# Fitting a nanobody to S-adenosylmethionine decarboxylase

The target is S-adenosylmethionine decarboxylase proenzyme, the precursor of an enzyme in polyamine synthesis.

Target sequence: MNVLGTHVLLELRDCDPELLDDLEYIREELLNAAAQVGAQVVGESFHQFAPQGVTGILSIAESHISIHTWPELGYAAADVFTCGDQTMPDRATESIVAALRCRDPQITQIRRGLSGTRVAELQATH

The binder is a nanobody, and both chains are numbered sequentially as shown, with no antibody numbering scheme.

Starting sequence: QVQLVESGGGLVQVGGSLRLSCVVSGSVLDNSINGWYRQAPGKRREMVADILRNGRIIYAGSVKGRFTISRDNAKKTSYLQMNNVKPEDTGVYYCRLLQDLLYWGQGTQVTVSS

Predicted starting complex, target first:
Amino acid sequence: MNVLGTHVLLELRDCDPELLDDLEYIREELLNAAAQVGAQVVGESFHQFAPQGVTGILSIAESHISIHTWPELGYAAADVFTCGDQTMPDRATESIVAALRCRDPQITQIRRGLSGTRVAELQATH
Amino acid sequence: QVQLVESGGGLVQVGGSLRLSCVVSGSVLDNSINGWYRQAPGKRREMVADILRNGRIIYAGSVKGRFTISRDNAKKTSYLQMNNVKPEDTGVYYCRLLQDLLYWGQGTQVTVSS
Repeated sequence: MNVLGTHVLLELRDCDPELLDDLEYIREELLNAAAQVGAQVVGESFHQFAPQGVTGILSIAESHISIHTWPELGYAAADVFTCGDQTMPDRATESIVAALRCRDPQITQIRRGLSGTRVAELQATH
Repeated sequence: QVQLVESGGGLVQVGGSLRLSCVVSGSVLDNSINGWYRQAPGKRREMVADILRNGRIIYAGSVKGRFTISRDNAKKTSYLQMNNVKPEDTGVYYCRLLQDLLYWGQGTQVTVSS
């Protein structure tokens, strides 16, 4: 099955709240994740919000990695979009989980483009 | 070839202290992220303490005030001083080095006994 992209959604529950509110730490660990998948970073945007929370995005060649954190809930939502049917290696995902001390991660993969979402929905109903 | 070798693990009583060491060979500590992670039986590996590239130190909330990370760049050694240890500190402690690649040591066991 040829698809235009693969979207990995990370539900990062029960993380360390102080780490989720640390912009520079989150930036370094997202750069680490990009390096582990061999991605070239071409841009970045990170913002620290008041009273707390970080939103960040790395533009990688043909793709992105993003995160938004809710330190007050111990929760972060992250996503990785890659070209084609590539997926984020388990080691890169495990690195983010370990770095944020996430105790209840959930990972979902969605194929995007011609038949990505429809294919996933059909497989789930069987 | 980069190698990280941890030492200093062992049995320690609740409330006691232990110092872990990580000797790096085949590379340098400066201009890198160096840290300590741990893994309890049946749990995921988790960050304990890191020294960032700019030298800023970050601790997991559960160890802040009890543990101290430091490094000696000339000796290529990272240290984790563990004070006032608790049963939840039991696990295998891994040294981590992030430069161009991510490197792990083999780990050293810390067991906190009541």

The target site is largely helical. It runs from an acidic stretch (D16, E18, D22, E24, E28, E29) surrounding L19 and Y25 to L31, N32, A35 and Q36, and includes a neighboring patch from V97 to P105.

Every structure here, and every gain, loss or tie, is a computational estimate rather than a measurement. Each trial mutates the parent sequence, the binder's top-ranked version at that point.

## The CDR loops and the target's acidic residues

Trial 1. Which tag fits D50->Y with R53->H: better, worse or tie?

Prediction: Worse, by a wide margin. In the parent's CDR2, D50 sits near the similarly charged target E29, while R53 forms a salt bridge with target E28. The variant cannot be placed reliably. Tyrosine removes a possible repulsion but adds bulk, and mostly neutral histidine is a poor substitute for arginine, so either could be responsible.

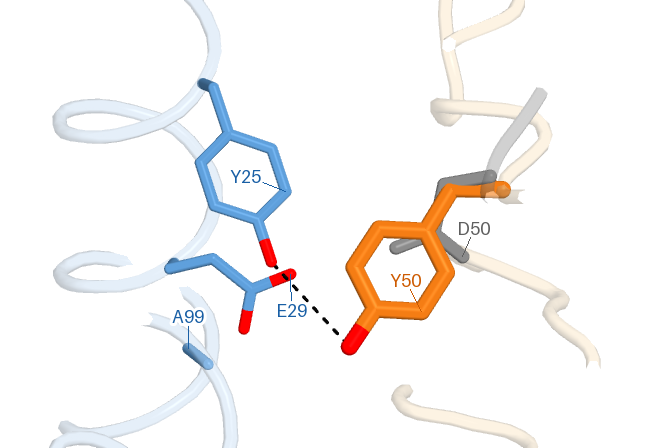
D50->Y near target Y25, E29 and A99, with the old side chain gray, the new one orange and target residues blue. Here and below, any dashes link polar atoms that lie close in one sampled model; a bond that most other predictions lack is treated as absent in the text.

Trial 2. What do I33->Y and I58->F do to binding?

Prediction: They weaken it greatly. I33 in CDR1 rests against target E28, and I58 in CDR2 against target Y25. With aromatic rings at both positions, no dependable binding arrangement emerges. A rigid ring may not fit where a compact, branched side chain does.

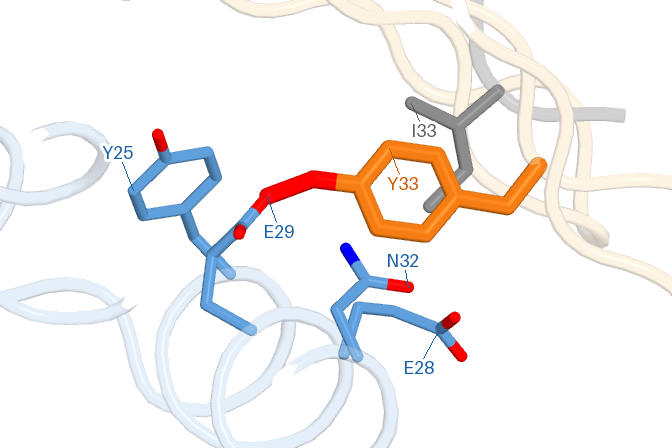
I33->Y beside target Y25, E28, E29 and N32.

Trial 3. With R96->Y and L98->S, does the binder become less sticky toward the target?

Prediction: Yes, much less sticky. In the parent's CDR3, R96 pairs with target E29 and L98 lies against target N32. The variant's position is uncertain. It gives up both a positive charge and a nonpolar surface, which plausibly loosens this loop's hold.

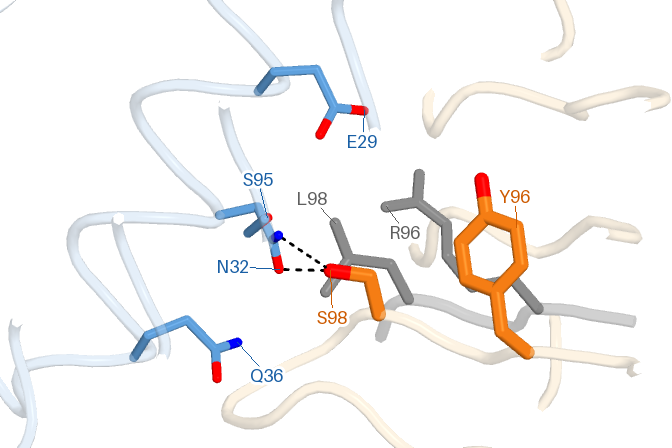
R96->Y and L98->S with target E29, N32, Q36 and S95.

Trial 4. Does the binder bind better with N54->R and R56->Y?

Prediction: No, far worse. In CDR2, N54 hydrogen-bonds to target E24, and R56 forms salt bridges with target D22 and E24. The mutations keep the loop's net charge, yet leave no trustworthy model of the complex. Where the arginine sits may matter more than total charge.

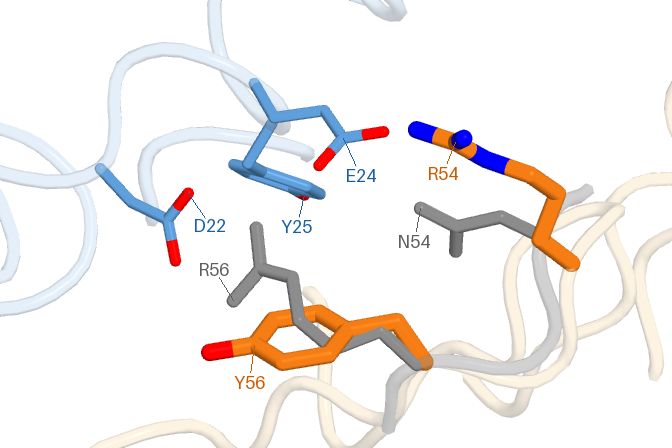
N54->R and R56->Y in an overlay with target D22, E24 and Y25.

## CDR2 and the CDR3 edge

Trial 5. Is the variant with D50->N and L102->I better, worse or tied?

Prediction: Worse. N50 removes the negative charge near target E29 and only grazes target Y25. In CDR3, L102 brushes target N32, Q36 and S95, whereas I102 settles against N32 and Q36. These changes look helpful, but binder Y37 in the framework loses contact with target A99. The contacts do not fully explain the decline.

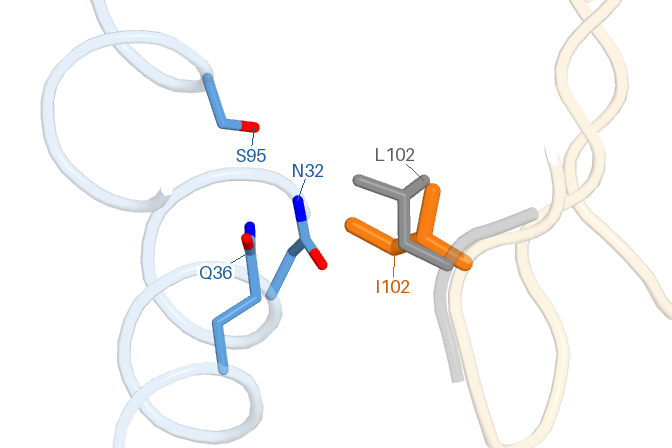
L102->I next to target N32, Q36 and S95.

Trial 6. How do D50->Y and R56->K affect binding?

Prediction: They weaken it sharply. The parent has D50 near target E29 and R56 bridging target D22 and E24, while the variant finds no convincing placement. Lysine keeps the charge but lacks arginine's broad hydrogen-bonding group. However, Y50 also appears in trial 1, so lysine cannot be singled out.

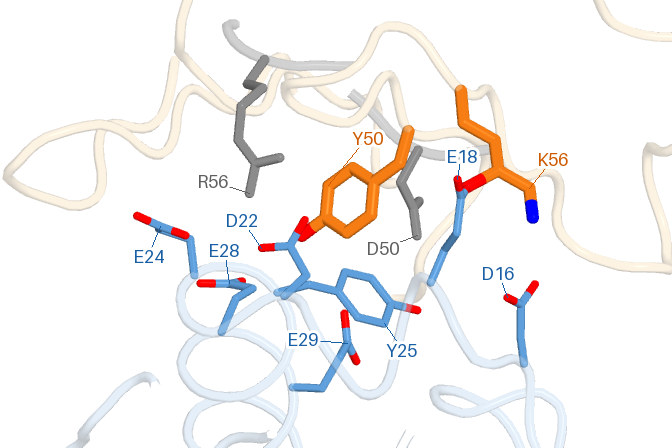
D50->Y and R56->K among target residues including D22, E24, Y25 and E29.

Trial 7. Do N54->S and L98->F make the binder less sticky?

Prediction: No, it becomes stickier. S54 preserves the hydrogen bond to target E24 with a smaller side chain. Where L98 meets target N32, F98 spreads across L31, N32 and A35. Binder L52 also gains contact with target Y25, and binder L102 with target N32. The ring's wider coverage is a plausible cause, though serine may contribute. Both mutations enter the parent sequence.

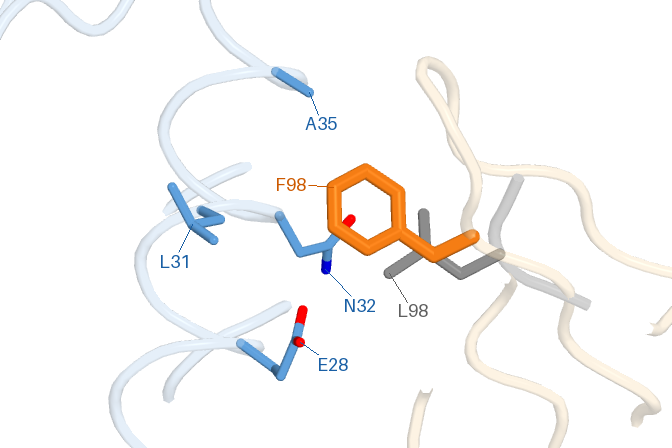
L98->F against target E28, L31, N32 and A35.

Trial 8. Does binding improve with D50->E and D100->S?

Prediction: No, it becomes far worse. The binder adopts a different pose, in which position 50 leaves target E29 and forms a salt bridge with target R101. In CDR3, D100 skims target A35, whereas S100 skims target E28. A new salt bridge means little on its own when the whole interface has moved.

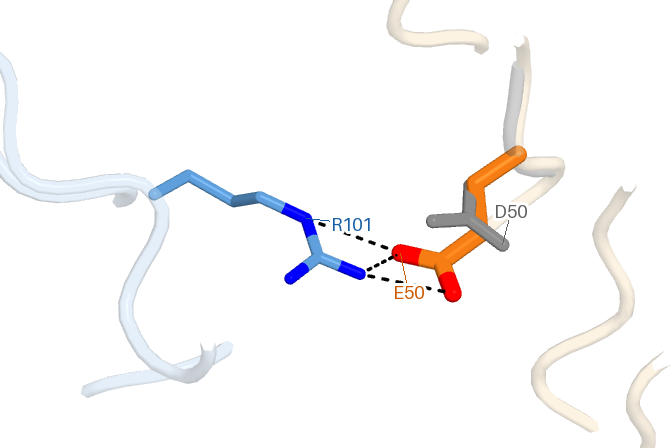
D50->E in an overlay with target R101.

## Around target Y25 and its helix

Trial 9. Better, worse or tie: where do L52->F and I58->Y land?

Prediction: Much worse. In this parent, L52 in CDR2 contacts target E24 and Y25, and I58 contacts target L19, D22 and Y25. The variant has no reliable pose. Placing larger rings around the target's tyrosine may overcrowd an area that aliphatic side chains already fill.

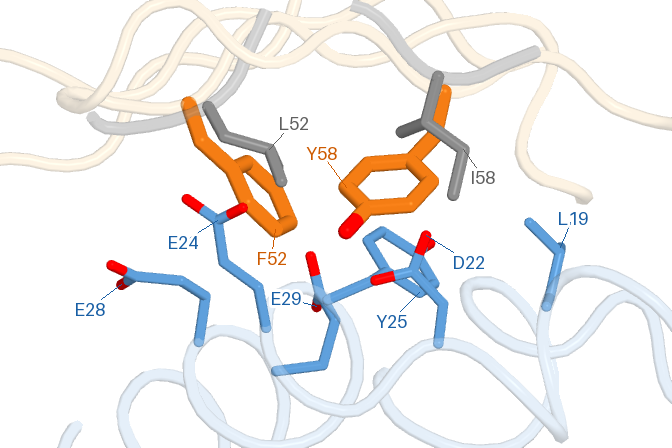
L52->F and I58->Y in an overlay with target residues including L19, D22, E24 and Y25.

Trial 10. What happens to binding with I33->F and R96->L?

Prediction: It weakens severely. I33 leans on target E28 and R96 pairs with target E29, but the variant's contacts cannot be assigned with confidence. Leucine cannot form that salt bridge, and a ring at 33 echoes trial 2. Either may be costly.

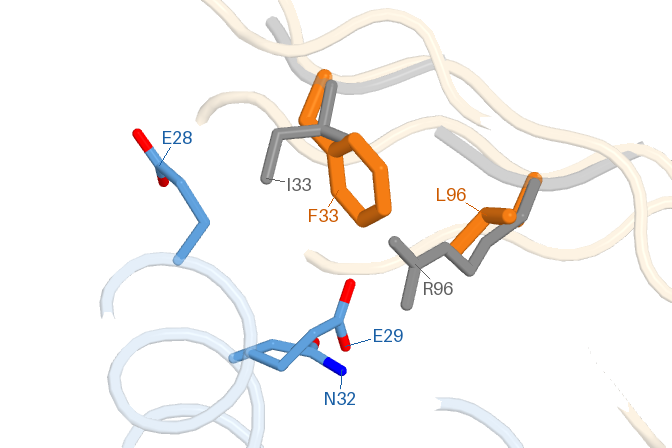
I33->F and R96->L in an overlay with target E28, E29 and N32.

Trial 11. Is the binder less sticky with S54->A and I58->E?

Prediction: Yes, far less. Alanine lacks the hydroxyl that S54 offers target E24. Glutamate replaces a nonpolar contact with target L19, D22 and Y25, bringing negative charge toward an acidic surface. No credible pose results, perhaps through both lost hydrogen bonding and repulsion.

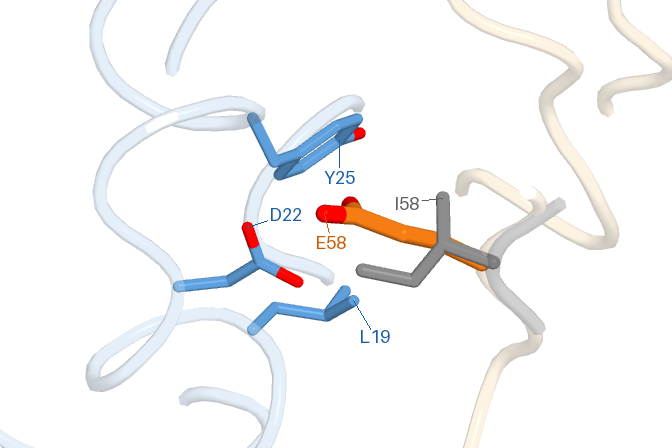
I58->E in an overlay with target L19, D22 and Y25.

Trial 12. Is the target bound better with I58->V and L102->N?

Prediction: Yes, better. V58, shorter by a carbon, keeps the contact with target Y25 but lets go of L19 and D22. N102 trades leucine's packing against target N32 and Q36 for a hydrogen bond to N32. That polar match may drive the gain, or valine may fit more comfortably. The parent sequence takes on both mutations.

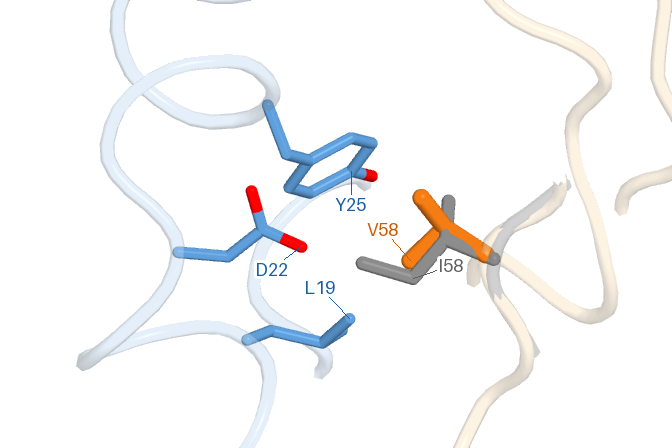
I58->V beside target L19, D22 and Y25.

Trial 13. Would you tag S54->Y with R56->F as better, worse or tie?

Prediction: Worse, and heavily so. S54 and R56 both engage target E24, and R56 also reaches target D22. With rings in their place, the complex cannot be modelled dependably. Phenylalanine offers those acids no charge, and tyrosine probably holds its hydroxyl too far out to mimic serine.

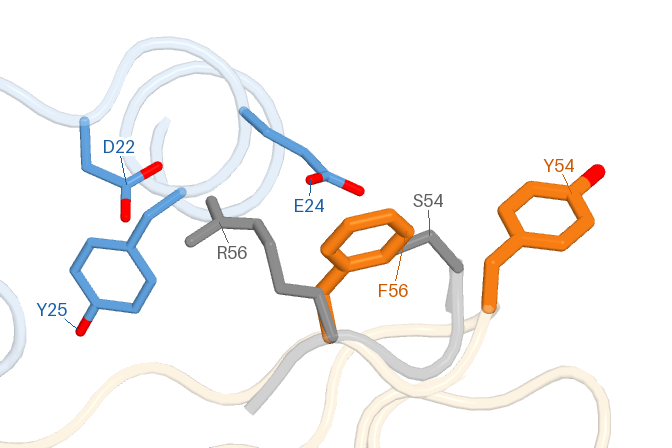
S54->Y and R56->F in an overlay with target D22, E24 and Y25.

## Along the target from D22 to Q36

Trial 14. What effect do I33->D and F98->Y have on binding?

Prediction: They weaken it greatly. I33 contacts target E28, and F98 covers target L31, N32 and A35. The variant's placement is unresolved. Aspartate may be repelled by E28, while tyrosine adds a hydroxyl to a partly nonpolar contact.

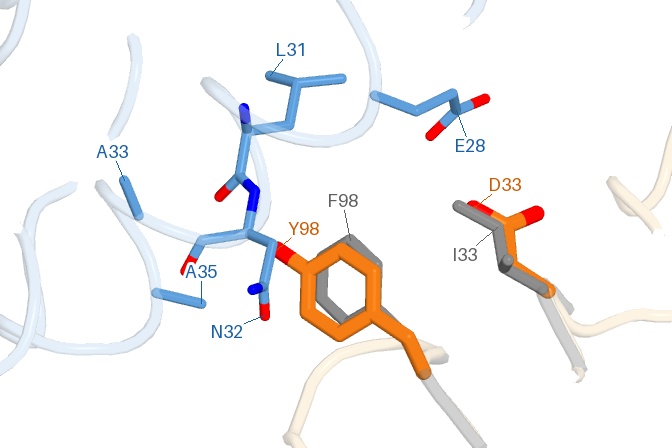
I33->D and F98->Y in an overlay with target E28, L31, N32, A33 and A35.

Trial 15. Does the binder lose stickiness with L52->E and R56->Y?

Prediction: Yes, a great deal. L52 lies against target E24 and Y25, and R56 pairs with target D22 and E24. No well-defined arrangement emerges for the variant. Both mutations make CDR2 more negative, a likely mismatch with this acidic stretch.

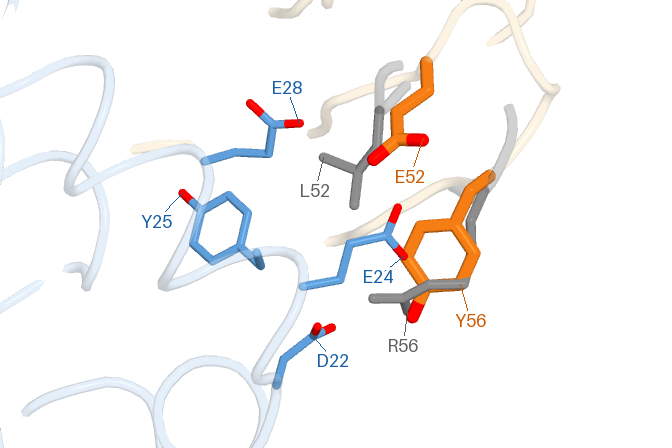
L52->E and R56->Y in an overlay with target D22, E24, Y25 and E28.

Trial 16. Do D50->R and V58->L give better binding?

Prediction: No, far worse. The binder shifts to another pose. Unlike D50 near target E29, R50 forms salt bridges with target D22 and E28 and rests on Y25. L58 makes only glancing contact with target L19, Y25 and R101, where V58 sits against Y25. Reversing the charge looks attractive, but the longer side chains may not fit the parent's arrangement.

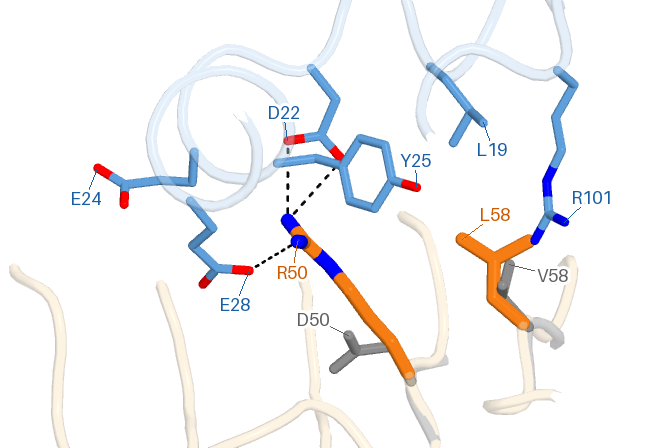
D50->R and V58->L in an overlay with target residues including D22, Y25, E28 and R101.

Trial 17. Better, worse or tie for R56->L with F98->Y?

Prediction: Considerably worse. Leucine cannot reproduce R56's salt bridges with target D22 and E24, and tyrosine alters the ring facing target L31, N32 and A35. The variant has no dependable pose. Both positions also change in earlier losing trials, so the blame remains uncertain.

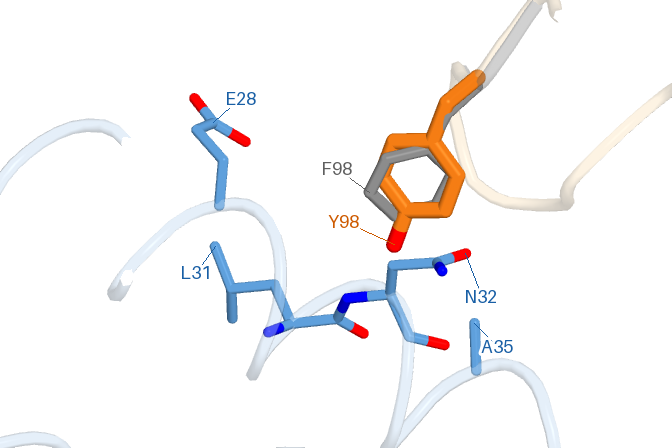
F98->Y in an overlay with target E28, L31, N32 and A35.

Trial 18. What do I33->R and N102->Q do to binding?

Prediction: Nothing notable; binding holds about steady. R33 keeps isoleucine's contact with target E28 and adds packing and a salt bridge with E29. Q102 exchanges the hydrogen bond to target N32 for bonds to Q36 and S95, and lies against Q36. Binder D50 gains contact with target Y25, but binder F98 loses target L31 and A35. Gains and losses may cancel, and the parent sequence stays unchanged.

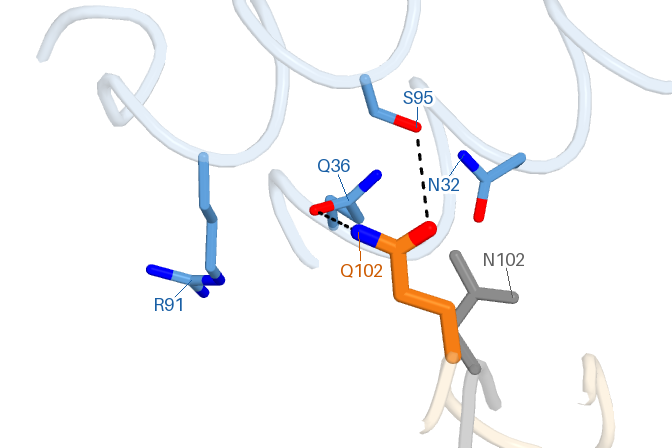
N102->Q near target N32, Q36, R91 and S95.

## The whole interface

The best design comes from trial 12 and carries N54->S, I58->V, L98->F and L102->N. It is predicted to bind far better than the starting design, with a confidently modelled interface.

Final sequence: QVQLVESGGGLVQVGGSLRLSCVVSGSVLDNSINGWYRQAPGKRREMVADILRSGRIVYAGSVKGRFTISRDNAKKTSYLQMNNVKPEDTGVYYCRLFQDLNYWGQGTQVTVSS

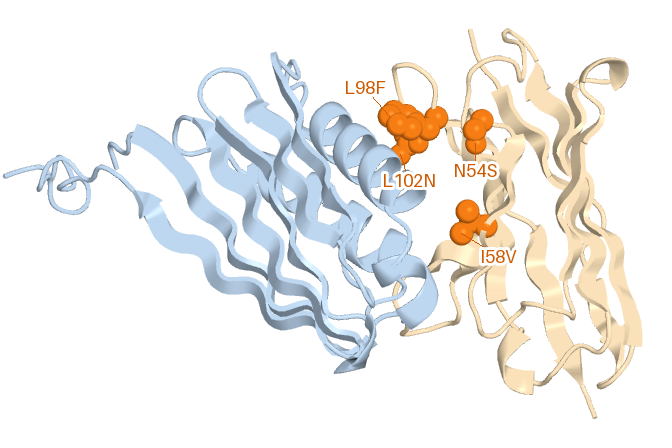
The final complex, with the target pale blue, the binder pale orange and side chains that differ from the start as orange spheres.

## What this target wants

The predictions favor positive charges at specific places: binder R56 facing target D22 and E24, R53 facing E28, and R96 facing E29. They also favor a small hydrogen-bonding side chain at binder 54, with serine meeting target E24. Around target Y25, modest aliphatic side chains do well, namely binder L52 and V58. CDR3 does best with phenylalanine at 98, covering target L31, N32 and A35, and asparagine at 102, bonding to N32. Binder 33 suits isoleucine and appears to tolerate flexible arginine.

The framework, never mutated here, supplies further modelled contacts. Binder Y37 lies on target A98 and A99, M47 on L19, Y25 and A99, and R44 on P105. Binder E46 pairs with target R101 and R103, and K64 with E18.

The predictions disfavor losing the arginines at binder 53, 56 or 96, aromatic rings at 33, 52, 54 or 58, acids at 33, 52 or 58, and serine or tyrosine at 98. Every variant that replaces D50 also fares worse, despite that residue's proximity to target E29. Because all mutations come in pairs, these preferences are inferences from combinations, and no single mutation's effect is isolated.